Biochemist: The target is a thioredoxin domain-containing protein from leotiomyceta: MPLKQATLPSDELAKSLVEQAASTQEPQYLVVYASLVRGKSWCPDCQDAEPFVNKKFAGKDAQLIYAGSVSEWRNPSNQWRQEPFNVTNLPTIIKVTSNGKWHKLVESDVYNQKKLDAFVN

The starting binder is a nanobody: EVQLVESGGGLVQPGRSLTLSCAASGFLSSRTVVGWYRQAPGKQRELVAAIVFDLTSYADSVKGRFTISRDNAKNSIYLQMNSLRPEDTALYYCARIPGSNVLGPFVWGQGTQVTVSS

Folding the sequences together gives this model.
Amino acid sequence: MPLKQATLPSDELAKSLVEQAASTQEPQYLVVYASLVRGKSWCPDCQDAEPFVNKKFAGKDAQLIYAGSVSEWRNPSNQWRQEPFNVTNLPTIIKVTSNGKWHKLVESDVYNQKKLDAFVN
Amino acid sequence: EVQLVESGGGLVQPGRSLTLSCAASGFLSSRTVVGWYRQAPGKQRELVAAIVFDLTSYADSVKGRFTISRDNAKNSIYLQMNSLRPEDTALYYCARIPGSNVLGPFVWGQGTQVTVSS
Repeated sequence: MPLKQATLPSDELAKSLVEQAASTQEPQYLVVYASLVRGKSWCPDCQDAEPFVNKKFAGKDAQLIYAGSVSEWRNPSNQWRQEPFNVTNLPTIIKVTSNGKWHKLVESDVYNQKKLDAFVN
Repeated sequence: EVQLVESGGGLVQPGRSLTLSCAASGFLSSRTVVGWYRQAPGKQRELVAAIVFDLTSYADSVKGRFTISRDNAKNSIYLQMNSLRPEDTALYYCARIPGSNVLGPFVWGQGTQVTVSS
């Protein structure tokens, strides 16, 4: 299963992740990448992460966000940099646990197989 | 300890062309996001063009007129500016852009002035 791009606005997505984690008692995952330029990521770490992430989530539900172009990502008002997401690095995998806590795996850690395996159950 | 030095600015008439150059001291790999910003008087510094790997991006106001390129052998970045307009008048800065890490530092050059007027 390829990752599915999230369809909810950011505030509704955040609420949905927390609610789904609580109701299912399973962690909810959100993968945050740089946006694509003609089908390619402008973020080198995101390119490196794609095969690891795609394989890890092949049988699991996870949602995908494209956080913006170079200029949109550099904008301090970028919605993914705001509460509750607080994303400061790309790529980032967010895990929301059933107790409502938010955990992150960032940058090169996303394509470190041991760290990725420990992070995603 | 990358230092960036821009050159090639000047006064040009509308419709003419100008090439800006940026010489880097220290290594710039193809994985490093580099770009050109500009700042018109009284305005915020804005991204004009960026390059990483073979991927380029441009502000809408310059798309089709400006071309960013990189020569890794010369450790240099270029901005070819064609069909210049008075609104392109600005101080142009070369930058190493932190890319995906918002907490990483920019590296800026000193800027080179481009003035487009008749």

With each chain numbered sequentially, how does it sit?

Structural biologist: Every structure and outcome here is computed, not measured. CDR3 lies along target Trp73, Arg74 and the Thr88 to Leu90 loop. CDR1 reaches target Pro44 and Asp48, while CDR2 covers the region around Lys40 and Trp42.

Biochemist: What does F106Y do? Binder Phe106 rests against target Arg74.

Structural biologist: The mutant is predicted to bind much more tightly and becomes the reference, the design we build on and compare against. Its tyrosine hydrogen-bonds to Arg74, suggesting that the added hydroxyl suits this charged partner.

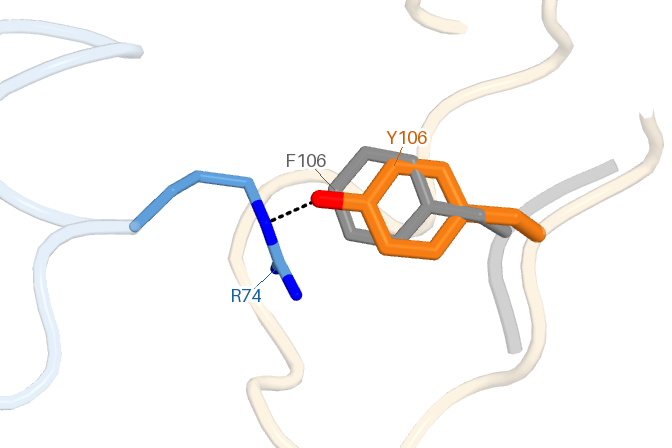
F106Y beside target Arg74, with the old side chain gray, the new one orange and target residues blue. Dashes in these pictures mark polar contacts in a single prediction; a bond that most other predictions lack is treated as absent in the text.

Biochemist: And S100L? The serine touches target Trp42 and hydrogen-bonds with Trp73 and Leu90.

Structural biologist: Predicted affinity falls sharply, and no reliable binding arrangement emerges. Leucine lacks the hydroxyl and may crowd a snug site.

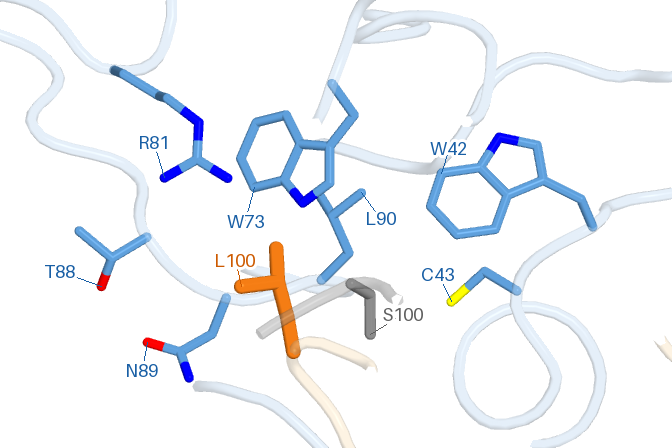
S100L among target Trp42, Trp73 and Leu90.

Biochemist: What about L28I/P98G? Binder Leu28 has no lasting contact, while the proline leans on target Arg74.

Structural biologist: Predicted binding is far weaker, with the nanobody's placement uncertain. Glycine might loosen CDR3, but neither substitution is tested alone.

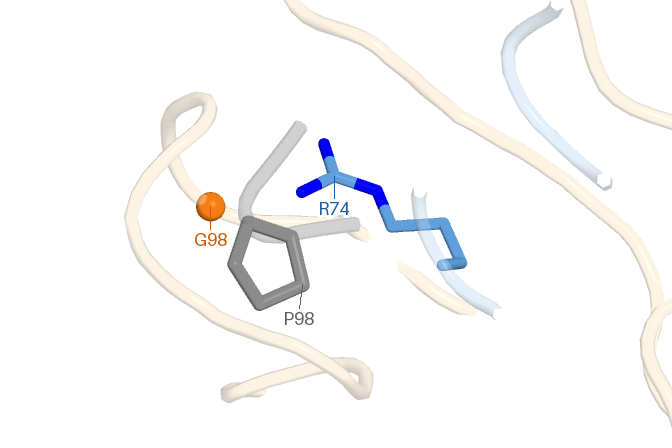
P98G beside target Arg74.

Biochemist: And R31K/D54F/P98D? The arginine pairs with target Asp45 and Asp48, the aspartate's backbone bonds to target Arg38, and the proline meets Arg74.

Structural biologist: Together they are expected to hurt badly. No dependable structure emerges to show which is responsible.

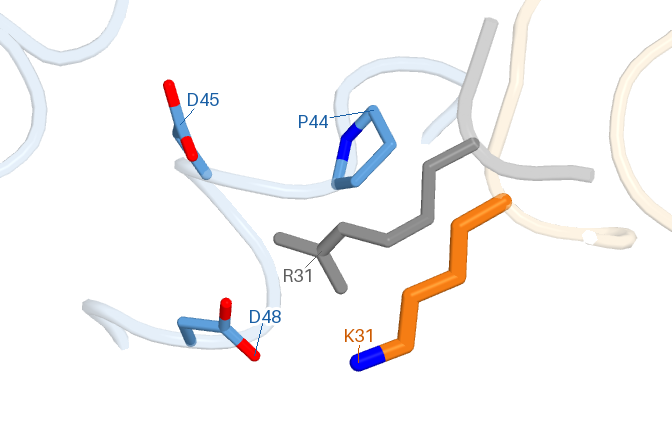
R31K near target Pro44, Asp45 and Asp48.

Biochemist: How about V33L/V102I? Binder Val33 grazes target Trp42 and Val70; binder Val102 nestles against target Trp73, Arg81 and Thr88.

Structural biologist: Computed binding is essentially unchanged, so the reference stays. Leucine settles against Val70 and isoleucine keeps valine's partners, so both sites seem to tolerate slightly more bulk.

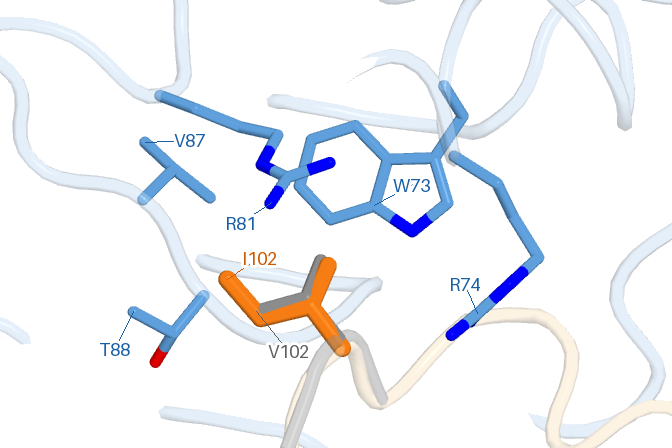
V102I among target Trp73, Arg81 and Thr88.

Biochemist: And V33L/S57D/V102I? Besides those valines, this changes binder Ser57, which skims target Val70.

Structural biologist: Predicted affinity rises, and all three enter the reference. Binder Asp57 contacts target Val70 and hydrogen-bonds to Ser69 and Ser71. Since the other two were neutral together, the carboxylate's new bonds probably supply the gain.

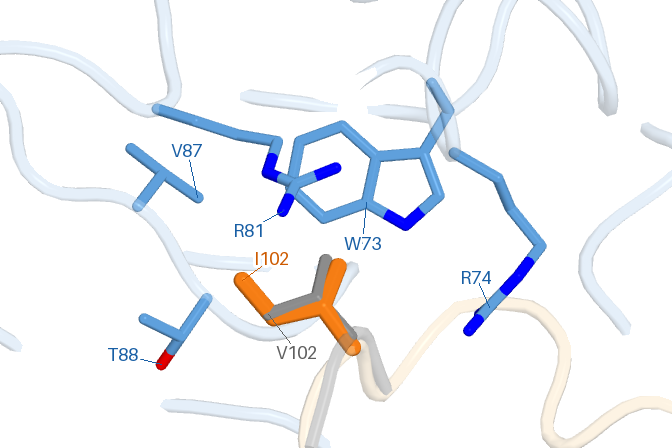
V102I with target Trp73, Arg81 and Thr88 nearby.

Biochemist: What of R31H/I97Q/S100W? The arginine meets target Pro44 and Asp48, the isoleucine Arg74, and the serine Trp42, Trp73 and Leu90.

Structural biologist: Computed binding goes down steeply. The new tryptophan makes broad contact, but the serine's hydroxyl bond, the Asp48 salt bridge and isoleucine's packing disappear. Any of those losses could matter.

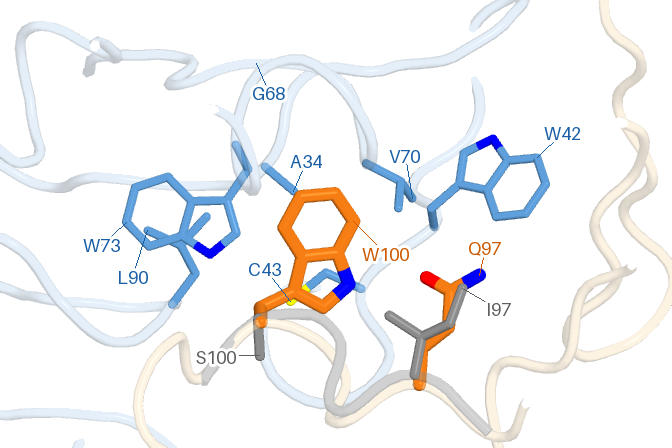
I97Q/S100W near target Trp42, Val70, Trp73 and Leu90.

Biochemist: And R31W alone, replacing that arginine beside target Pro44 and Asp48?

Structural biologist: It is predicted to bind more weakly. Tryptophan only brushes Pro44 and cannot form the salt bridge, which suggests the charge pairing matters.

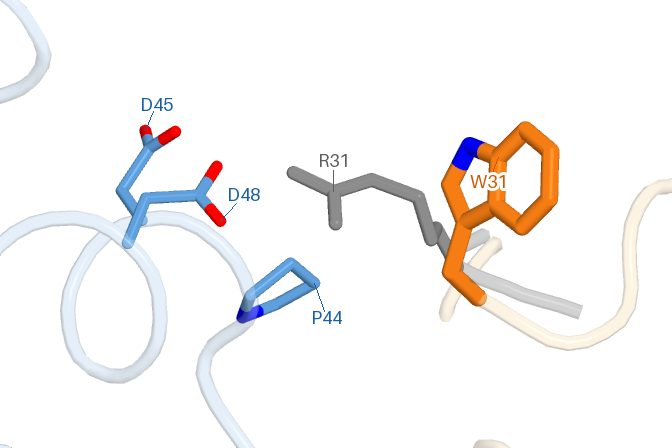
R31W near target Pro44, Asp45 and Asp48.

Biochemist: What happens with F53E/D54E? The phenylalanine lies against target Lys40, Pro44 and Gln47; the aspartate just reaches Lys40.

Structural biologist: Predicted affinity falls. Both glutamates form salt bridges with Lys40, and one bonds to Gln47, but that may not repay the lost aromatic packing.

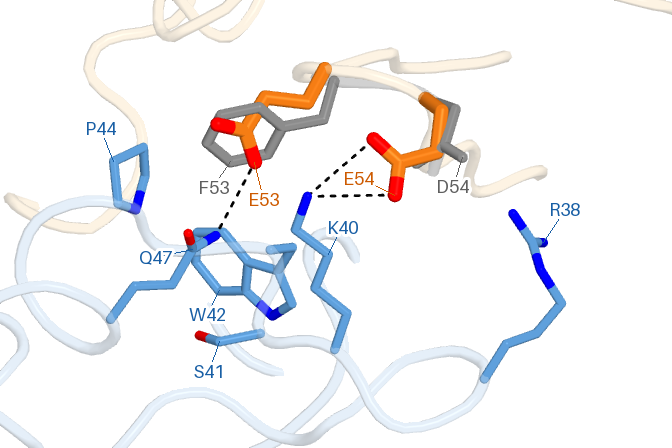
F53E/D54E near target Lys40, Pro44 and Gln47.

Biochemist: And T56L? The threonine lightly touches target Val37.

Structural biologist: It is expected to hurt. Leucine finds no steady partner, and the contacts don't really explain the decline.

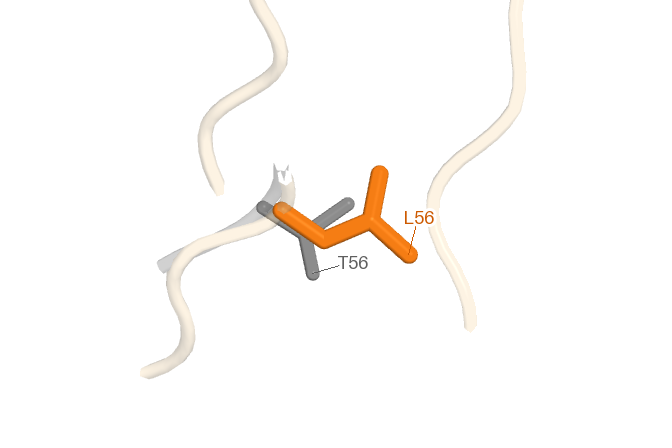
T56L, with no target residue close enough to draw.

Biochemist: How does R31A/V52T/G99Y fare? The arginine pairs with target Asp48, the valine contacts Trp42, and the glycine's backbone bonds to Arg74.

Structural biologist: Predicted binding is weaker. Threonine keeps its contact and tyrosine adds packing against target Trp42 and Pro44, but binder Phe53 and Pro98 lose packing. Alanine also forfeits the salt bridge, so several causes are plausible.

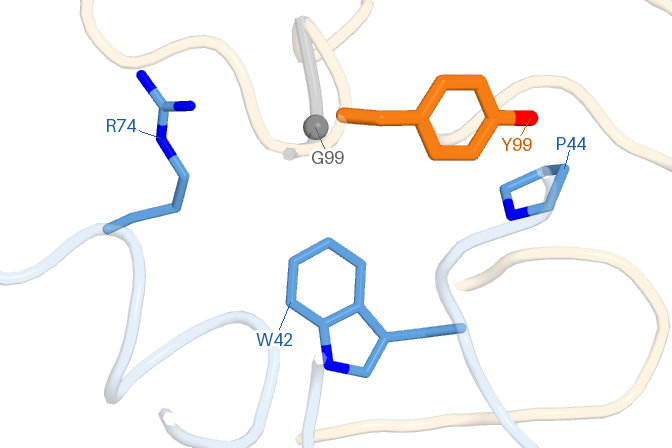
G99Y among target Trp42, Pro44 and Arg74.

Biochemist: And T56E/L103R? The threonine grazes target Val37, and the leucine has no stable contact.

Structural biologist: Computed binding goes up, and both join the reference. Glutamate merely brushes Val37, and arginine target Thr88, so direct contacts explain little. Charged side chains may suit the interface's rim, though neither earns separate credit.

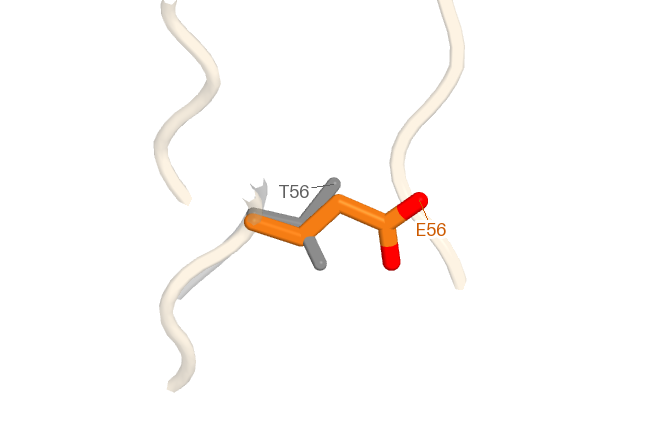
T56E, with no target residue within drawing range.

Biochemist: What about I102F/G104Q? The isoleucine sits against target Trp73, Arg81 and Thr88; the glycine has no regular partner.

Structural biologist: This mutant is predicted to bind far more weakly. Phenylalanine adds target Arg74 and glutamine stays unengaged, while binder Asp57 loses its hold on target Val70 and Ser71. Extra bulk or a stiffer loop might shift the nanobody.

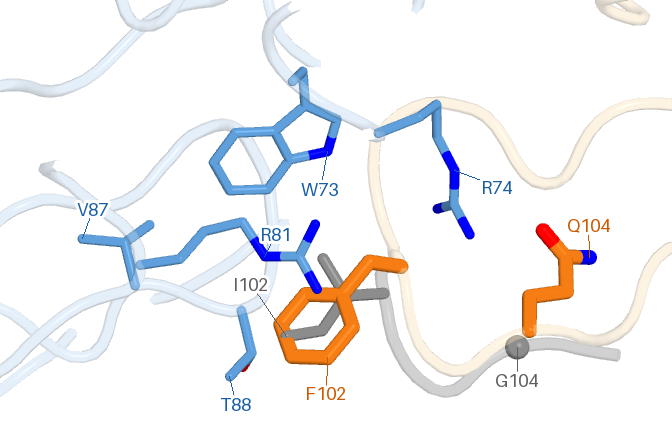
I102F/G104Q near target Trp73, Arg74, Arg81 and Thr88.

Biochemist: And G99A, where the glycine's backbone bonds to target Arg74?

Structural biologist: Predicted affinity holds about level, and the reference is kept. Alanine skims target Trp42, Cys43 and Pro44. Binder Pro98 takes over the bond to Arg74, perhaps compensating.

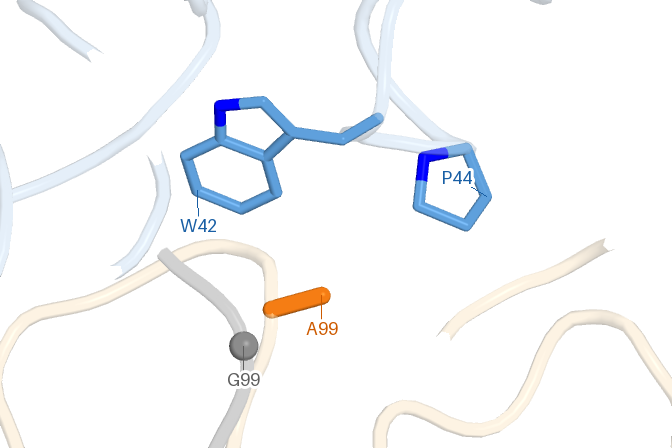
G99A beside target Trp42 and Pro44.

Biochemist: What does F53Y/P98D/I102V do? The phenylalanine contacts target Pro44 and Gln47, the proline Arg74, and the isoleucine Trp73, Arg81 and Thr88.

Structural biologist: Predicted binding is much weaker. Tyrosine and valine retain those partners, but aspartate disengages, and binder Gly99 and Tyr106 lose their bonds to target Arg74. Losing proline is a likely, though unisolated, cause.

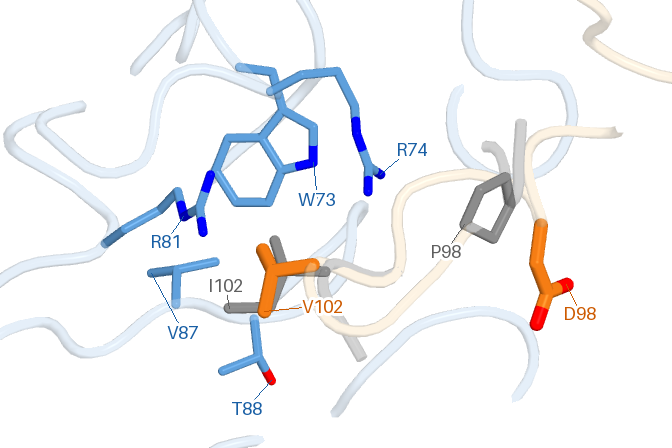
P98D/I102V near target Trp73, Arg74 and Thr88.

Biochemist: And L33T/F53L/I102F? The leucine rests on target Val70, and the other two have the contacts just described.

Structural biologist: Computed binding goes down. Threonine hardly reaches Val70, binder Leu53 keeps target Pro44 but loses Gln47, and phenylalanine retains isoleucine's partners. Thinner packing may contribute.

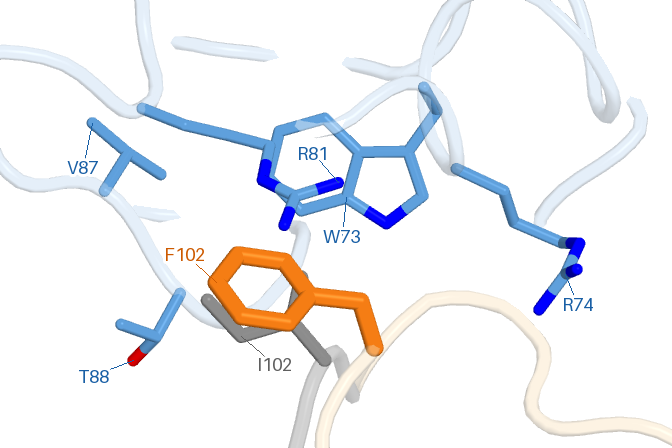
I102F among target Trp73, Arg81 and Thr88.

Biochemist: Which design comes out best overall?

Structural biologist: The one carrying V33L/T56E/S57D/V102I/L103R/F106Y, predicted to bind far more tightly than the start, with a confidently modelled interface: EVQLVESGGGLVQPGRSLTLSCAASGFLSSRTLVGWYRQAPGKQRELVAAIVFDLEDYADSVKGRFTISRDNAKNSIYLQMNSLRPEDTALYYCARIPGSNIRGPYVWGQGTQVTVSS

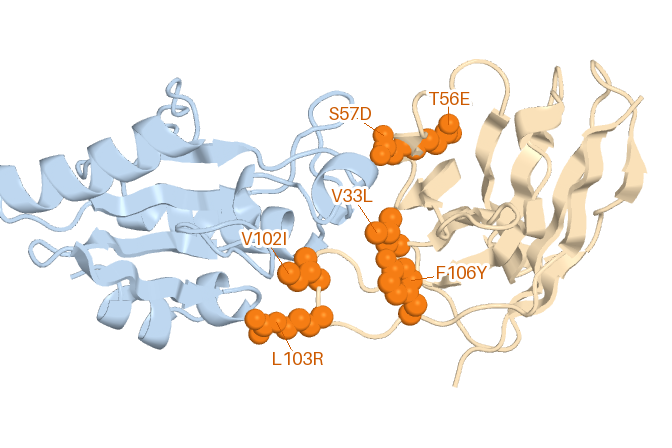
The final complex, with the target pale blue, the binder pale orange and changed side chains as orange spheres.

Biochemist: So what does this target want from a binder?

Structural biologist: The predictions favor well-placed hydrogen bonds, most clearly from binder Tyr106 to target Arg74 and from binder Asp57 to target Ser71. In CDR3, they favor a rigid Pro98, a small polar Ser100, and valine or isoleucine at 102. They also favor positive binder Arg31 opposite target Asp48, aromatic binder Phe53 over target Pro44, and the combination of binder Glu56 and Arg103 at the rim.

They argue against leucine at binder position 56, bulk at 100 and replacing Arg31. Removing Pro98, losing the ring at 53 or putting phenylalanine at 102 also looks unfavorable, although that evidence comes only from combined substitutions.